# Fitting a nanobody to a Bacteroides outer membrane protein

A glutamate on a target loop, met by arginine, lysine, histidine and tyrosine from the binder, marks this site. The target is a SusC/RagA family TonB-linked outer membrane protein from Bacteroides, and the binder is a 117-residue nanobody. Every structure and binding outcome here comes from prediction, not measurement.

Target sequence: MKKHLLFFLFLVLGSMLYAQGMKTVTGVVVDEYGEPMPGVSVVVKGTTNGTVTDLDGKFTITVPIGSILVFSFVGYQTMEVKVGANTGSIRVEMKPNYQNLDNTLD

Starting binder: DVQLVESGGGVVQPGGSLRLSCVASGYTASIVRQGWYRQAPGKEREKVAHIDGRGRTYYADSAKGRFTISRDESKNTVYLQMNSLRPEDTAAYYCRALSLYYTAYYWGQGTLVTVSS

Predicted complex (target, then binder):
Amino acid sequence: MKKHLLFFLFLVLGSMLYAQGMKTVTGVVVDEYGEPMPGVSVVVKGTTNGTVTDLDGKFTITVPIGSILVFSFVGYQTMEVKVGANTGSIRVEMKPNYQNLDNTLD
Amino acid sequence: DVQLVESGGGVVQPGGSLRLSCVASGYTASIVRQGWYRQAPGKEREKVAHIDGRGRTYYADSAKGRFTISRDESKNTVYLQMNSLRPEDTAAYYCRALSLYYTAYYWGQGTLVTVSS
């Protein structure tokens, strides 16, 4: 009798911890000029779970608390954001690769 | 890919006008934003103006009232009409396009604008 009650309490507590362990993160990704960036890859580090930013540079993703979101776009530095329990809406400014690109006139 | 070629730069006196052109070639159907950016010697590149796929235009404060961005879709060309030019407008002017198909920005090689007497 007590063993079944304790087991049930652990199952209920475990379910509540799993529910509290997920976070819906929203945000916008912008470039170095503040322009929304469509098509930015947003992936949970070490997994295939991800999304891409829409035409307004916006994304929504639900991930475990403690996850690291990886933001990628061609020609830009990868950005990482750790998801905490109080992470909500974020603004991600992507930085171009600072490699010396030829900006001179030919 | 997408290639962009700027033209129309040159030397003008203060108060003068220039029209820059940016011709796009390659796969252009998925371009959803095109714009002009400039870089003066010793300065960071800055936004001047852009036009989106719906024809909406946006201008930096330094360009408002003097510069006009427009697009001729039949020529795959975006223009920057620059009026009332000032010495501080002296820069290399670059065209940029955003392609959703390639999920990338493309830059032209630039055209030089010099405003001096």

Numbering runs sequentially along each chain, without an antibody scheme. The glutamate is target Glu35, near Asp31 and Tyr33, and the binder's CDR3 loop reaches across to target Pro38, Phe73 and Tyr76. Each round starts from the best design so far and is judged against it.

## Round 1: A104T and Y105V

In CDR3, Ala104 grazes target Phe73, while Tyr105 hydrogen-bonds to target Asp31 and rests against Met37, Phe73 and Tyr76. If you try A104T with Y105V, what outcome do you anticipate?

A large decline in predicted binding. The variant cannot be placed reliably and is dropped. Losing tyrosine's ring and hydroxyl is a plausible cause, though neither change is isolated.

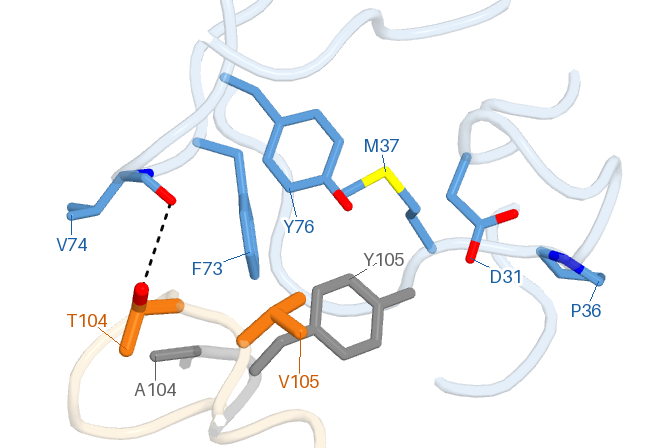
A104T and Y105V near target Asp31, Phe73 and Tyr76, with old side chains gray, new ones orange and target residues blue. Dashes in these pictures mark polar contacts in a single prediction; the text goes by what most predictions agree on, which may be fewer bonds.

## Round 2: L100I

Leu100 in CDR3 lies against target Pro38. Is binding diminished in the L100I variant?

No, predicted binding is about the same. Isoleucine also meets Pro38, suggesting that either hydrophobic shape suits the proline ring. Leucine stays.

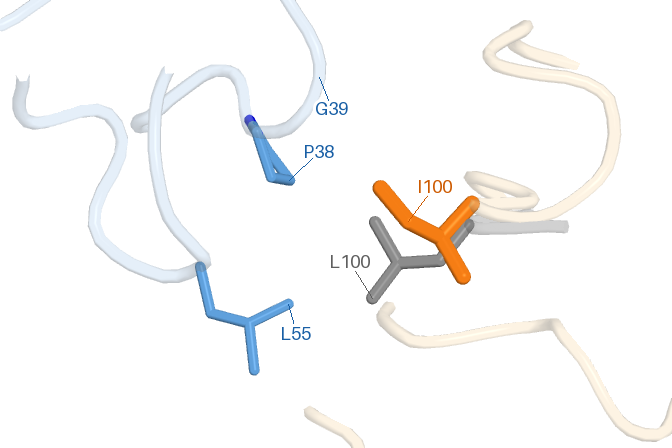
L100I beside target Pro38, Gly39 and Leu55.

## Round 3: V32F and Y58N

Neither Val32 in CDR1 nor Tyr58 in CDR2 touches the target consistently. Could V32F with Y58N give a tighter hold?

Yes, a tighter hold is predicted, and both changes are kept. Phe32 reaches target Pro38 and Leu55, while Asn58 only brushes target Glu35. The larger ring may cover nonpolar surface that valine misses, but the gain belongs to the pair.

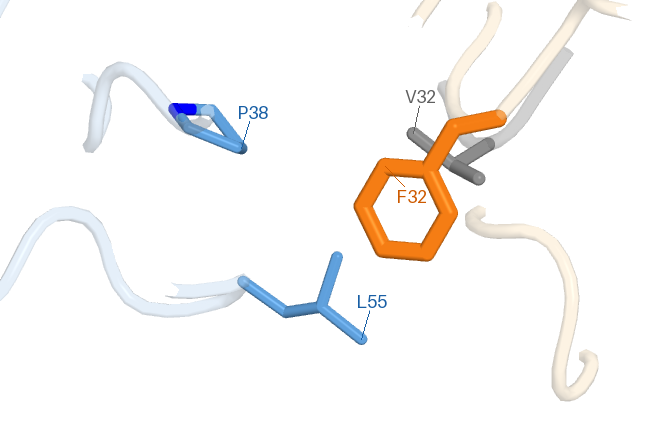
V32F with target Pro38 and Leu55.

## Round 4: R96V

Arg96 in CDR3 forms a salt bridge with target Asp31 and leans on target Tyr33. What is the binding outcome of R96V?

A large predicted reduction, with no dependable bound arrangement, so arginine stays. Short, neutral valine probably leaves this acidic loop without a needed positive partner.

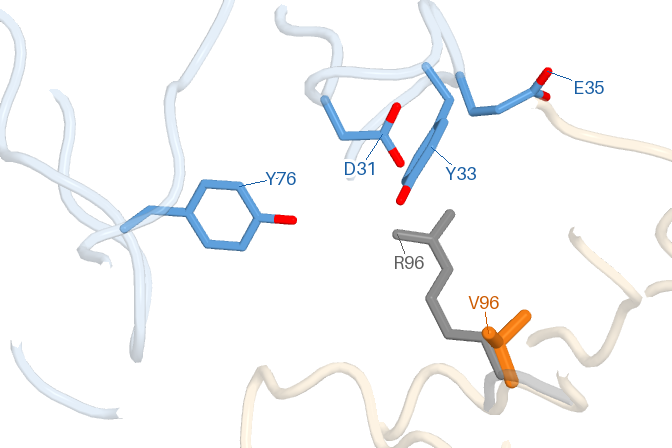
R96V, overlaid on the earlier design's pose, with target Asp31, Tyr33 and Glu35.

## Round 5: A104R

Ala104 in CDR3 now touches target Val74. Is the A104R variant worse at binding than the best design so far?

No, it is predicted to be better, and it carries forward. Arg104 keeps the Val74 contact, and framework Lys47 gains one with target Tyr33. Arginine's long stem may offer more packing surface, but no new salt bridge appears, and the contacts explain the gain only partly.

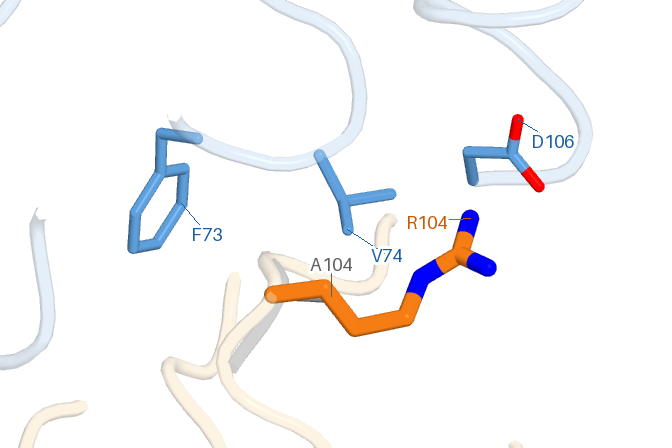
A104R near target Phe73, Val74 and Asp106.

## Round 6: R96M and L98F

In CDR3, Arg96 pairs with target Asp31 and Glu35 and contacts Tyr33, while Leu98 sits on target Pro38. Is R96M with L98F likely to hurt the interaction?

Yes, it is expected to hurt badly. No convincing complex emerges, and both are discarded. Methionine is long but uncharged, which hints that charge matters, although phenylalanine may share the blame.

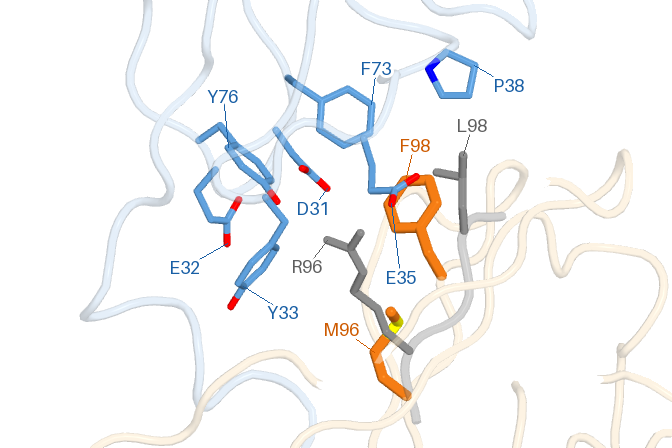
R96M and L98F with target Asp31, Glu35, Pro38 and Phe73.

## Round 7: L100Q

Binder Leu100 now nestles against target Pro38 and Leu55. What would you anticipate from L100Q?

A steep decline in computed binding, so leucine remains. Gln100 makes no lasting contact, and a salt bridge gained between binder Lys47 and target Glu35 does not compensate. A polar amide seems poorly suited to this nonpolar patch.

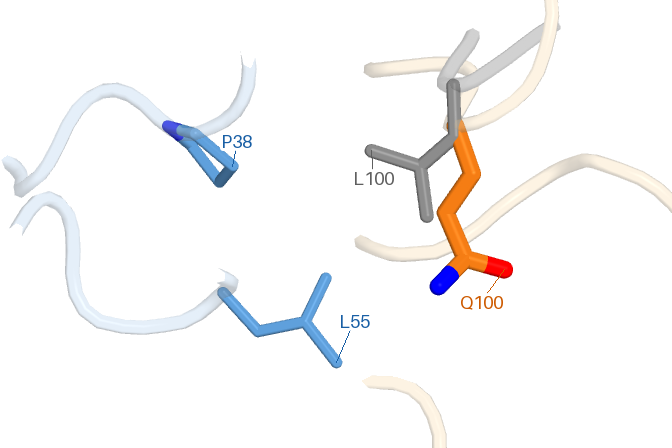
L100Q beside target Pro38 and Leu55.

## Round 8: Y105R

Binder Tyr105 hydrogen-bonds to target Asp31 and lies against Phe73 and Tyr76. Is binding diminished in the Y105R variant?

Yes, greatly diminished in the prediction, which finds no trustworthy placement. Tyrosine stays. Although arginine could in principle pair with aspartate, it probably cannot reproduce the ring's fit among aromatic neighbors.

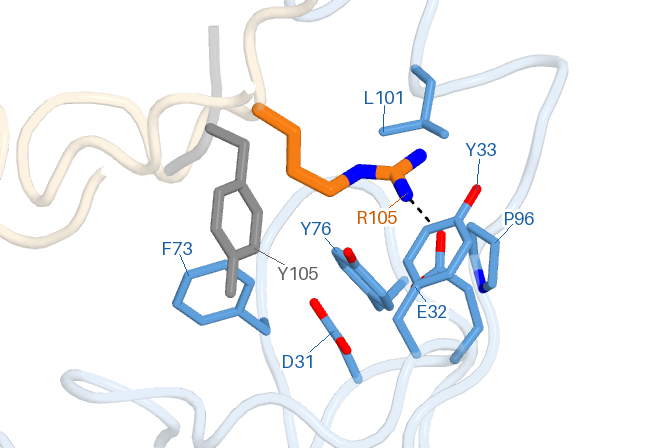
Y105R near target Asp31, Phe73 and Tyr76.

## Round 9: T103I and Y105L

In CDR3, Thr103 contacts target Gly39 and Phe73, and Tyr105 spans target Asp31, Phe73 and Tyr76. Could T103I with Y105L tighten the hold?

No, the modelled hold is looser, and neither is kept. Both new side chains preserve the packing, but Leu105 cannot hydrogen-bond to Asp31. Binder Lys47, His50 and Leu100 also lose contacts. The missing hydroxyl may contribute, though T103I could too.

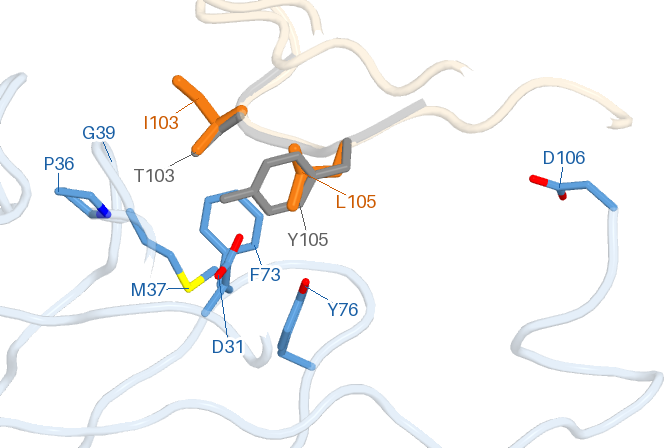
T103I and Y105L with target Asp31, Gly39, Phe73 and Tyr76.

## Round 10: F32V and R33Y

In CDR1, Phe32 covers target Pro38 and Leu55, while Arg33 pairs with target Glu35 and hydrogen-bonds to the Pro36 backbone. What is the binding outcome of F32V with R33Y?

A predicted reduction, so both are dropped. Val32 reaches only Leu55, and the new tyrosine merely skims Glu35 and Pro36. Binder Arg96 also loses its bridge to Glu35. Reduced packing and poorer charge pairing may both count.

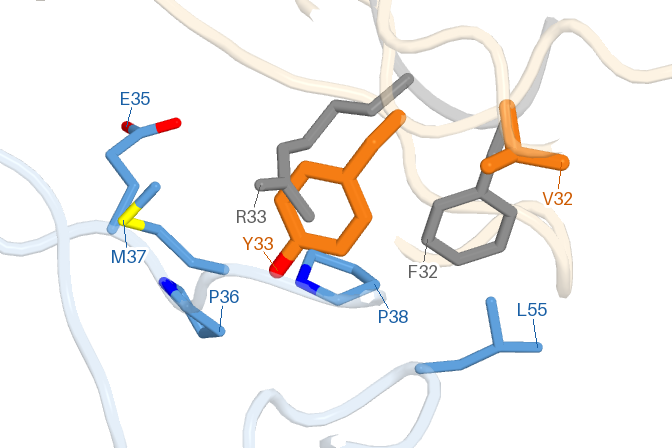
F32V and R33Y near target Glu35, Pro36, Pro38 and Leu55.

## Round 11: R56G and T103R

Arg56 in CDR2 forms a salt bridge with target Asp56, and binder Thr103 touches target Gly39 and Phe73. Does the variant with R56G and T103R bind worse than the best design so far?

No, it is predicted to bind better, and both changes carry forward. Gly56 gives up the bridge, but Arg103 lies along target strand residues Gly39 and Val52, hydrogen-bonding to the Gly39 backbone and Ser41. Binder Lys47 regains its bridge to target Glu35, while binder Trp107 leaves target Asn103. Arginine's reach and hydrogen-bond donors plausibly outweigh the losses, although glycine's role is not tested separately.

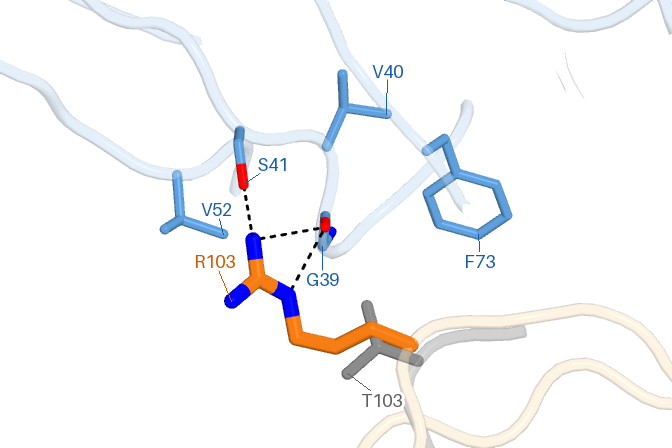
T103R with target Gly39, Ser41, Val52 and Phe73.

## Round 12: R96W and L100I

Binder Arg96 engages target Asp31, Glu35 and Tyr33, and binder Leu100 meets target Pro38 and Leu55. Is R96W with L100I likely to hurt?

Yes, severe harm is predicted, with no credible docking, and the pair is rejected. Since L100I alone is neutral in an earlier design, suspicion falls on the bulky, uncharged tryptophan.

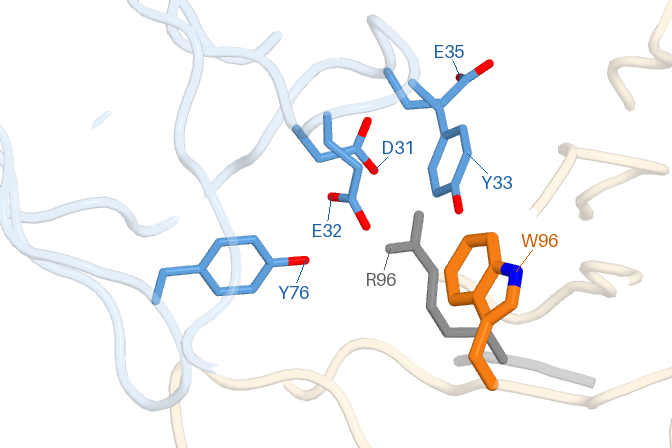
R96W near target Asp31, Tyr33 and Glu35.

## Round 13: L100V

L100V shortens the CDR3 side chain resting on target Pro38 and Leu55. What outcome do you anticipate?

Essentially no change in predicted binding, so leucine is retained. Val100 only grazes those partners. Binder Tyr105 gains packing against target Asp31, while binder His50 loses its hydrogen bond to target Glu35. Given the isoleucine and glutamine results, nonpolar character seems to matter more here than size.

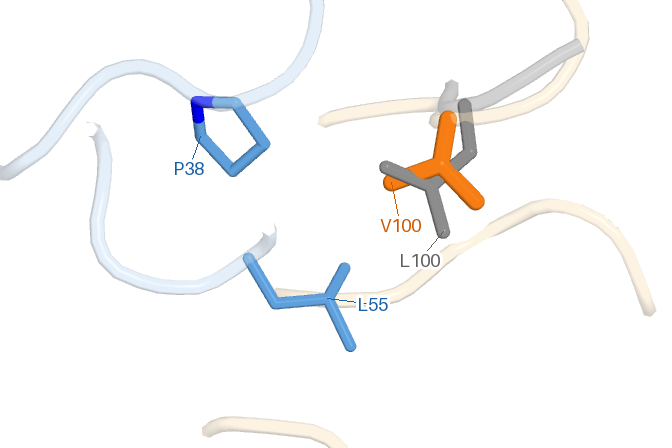
L100V beside target Pro38 and Leu55.

## Round 14: R96N and R103Y

Binder Arg96 bridges target Asp31 and Glu35, while binder Arg103 hydrogen-bonds to target Gly39 and Ser41. Is binding diminished by R96N with R103Y?

Yes, computed binding is sharply diminished, and neither is kept. Asn96 has no stable partner, and Tyr103 retains only packing against Gly39. The binder shifts: its Arg45 meets target Tyr33, and its Arg33 and Tyr37 lose their polar links to Glu35. Removing both arginines may unmoor CDR3.

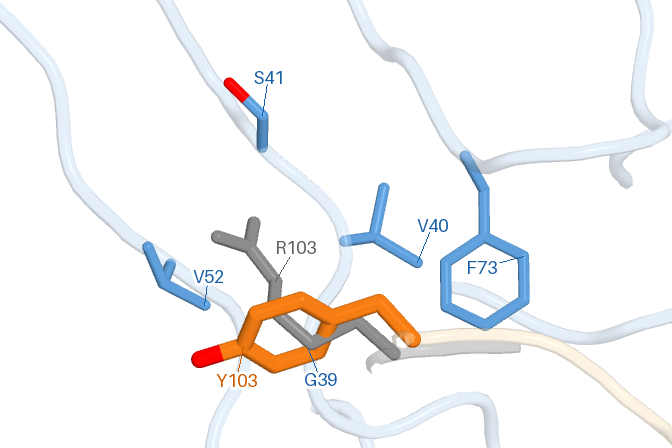
R103Y with target Gly39, Ser41 and Val52.

## Round 15: L98F

Leu98 in CDR3 rests on target Pro38. Could L98F alone give a tighter hold?

No, a far looser hold is predicted, and leucine stays. Phe98 touches Pro38 and adds target Phe73, yet binder Arg33 loses its bridge to target Glu35, and binder Lys47 and Leu100 part from target Tyr33 and Pro38, respectively. The larger ring may wedge its neighbors out of position.

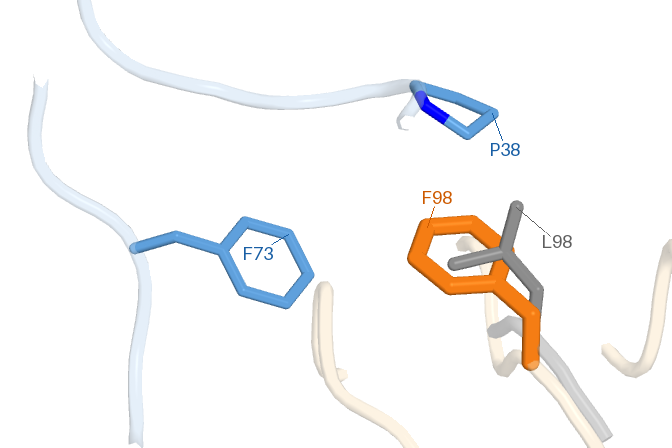
L98F with target Pro38 and Phe73.

## Round 16: R103S and R104W

In CDR3, Arg103 reaches target Gly39, Ser41 and Val52, and Arg104 touches target Val74. What is the binding outcome of R103S with R104W?

A large predicted reduction, so both arginines remain. Ser103 contacts only target Phe73, while Trp104 keeps Val74. New links from binder Arg96 to target Glu32 and Tyr76 do not rescue it. Serine is probably too short for the strand contacts, though tryptophan may also carry a cost.

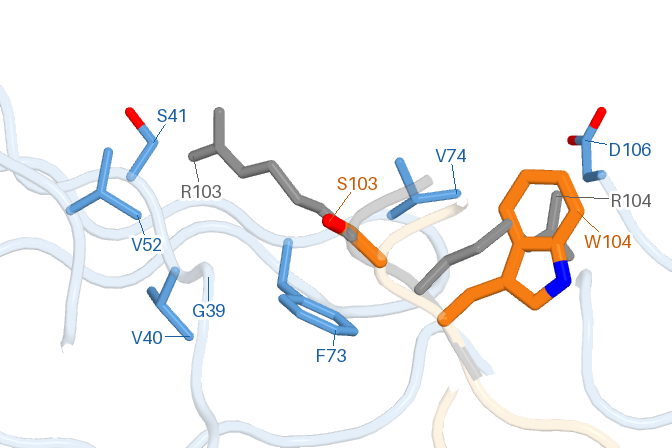
R103S and R104W near target Gly39, Ser41, Phe73 and Val74.

## Round 17: R33Y and R54W

Arg33 in CDR1 bonds to target Glu35 and the Pro36 backbone, and Arg54 in CDR2 pairs with target Asp56. Does the variant with R33Y and R54W bind worse than the best design so far?

Yes, it is predicted to be worse and is set aside. The new tyrosine meets target Pro38 and hydrogen-bonds to the Leu55 backbone, but Trp54 finds no consistent partner. Binder Arg96, Leu100 and Tyr105 also lose contacts. The tyrosine's gains apparently cannot replace the lost salt bridges.

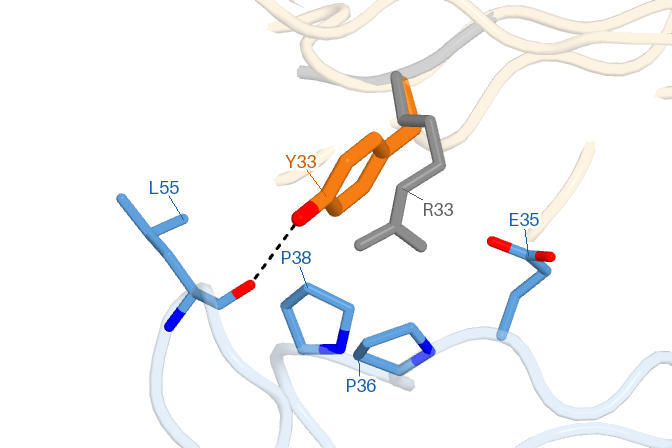
R33Y with target Glu35, Pro36, Pro38 and Leu55.

## The design with V32F, R56G, Y58N, T103R and A104R

The best design overall comes from round 11. It is predicted to bind far better than the start, and its interface is modelled with confidence.

Final binder: DVQLVESGGGVVQPGGSLRLSCVASGYTASIFRQGWYRQAPGKEREKVAHIDGRGGTNYADSAKGRFTISRDESKNTVYLQMNSLRPEDTAAYYCRALSLYYRRYYWGQGTLVTVSS

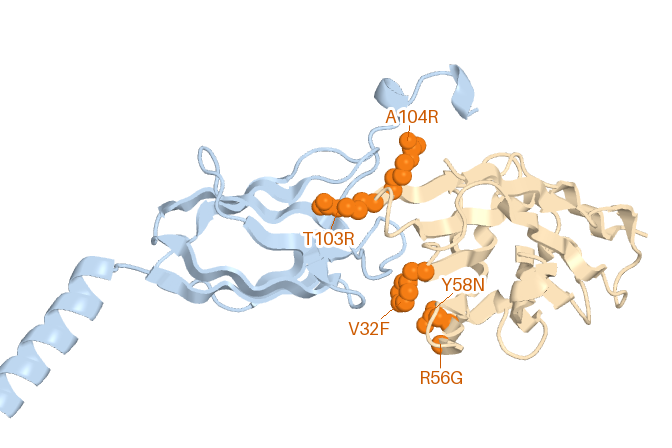
The final complex, with the target pale blue, the binder pale orange and side chains that differ from the start as orange spheres.

## What this target wants

The predictions favor positive charge facing the target's acidic loops. Binder Arg96, between target Asp31 and Glu35, is the clearest case, since every variant lacking it fares far worse. Binder Arg33, Tyr37, Lys47 and His50 also surround Glu35, and Arg54 pairs with target Asp56, though none of these is tested alone.

Elsewhere in CDR3, they favor Tyr105 for its aromatic ring and hydroxyl, leucine at 98, and an aliphatic side chain at 100 by target Pro38. Arginine is preferred to alanine at 104. Paired changes also support a long hydrogen-bond donor at binder position 103 and phenylalanine at 32, near target Leu55.

They argue against neutral residues at binder position 96, aromatic bulk at 98, a polar amide at 100 and replacing Tyr105. An added contact is worth little here if the network around target Asp31 and Glu35 comes apart.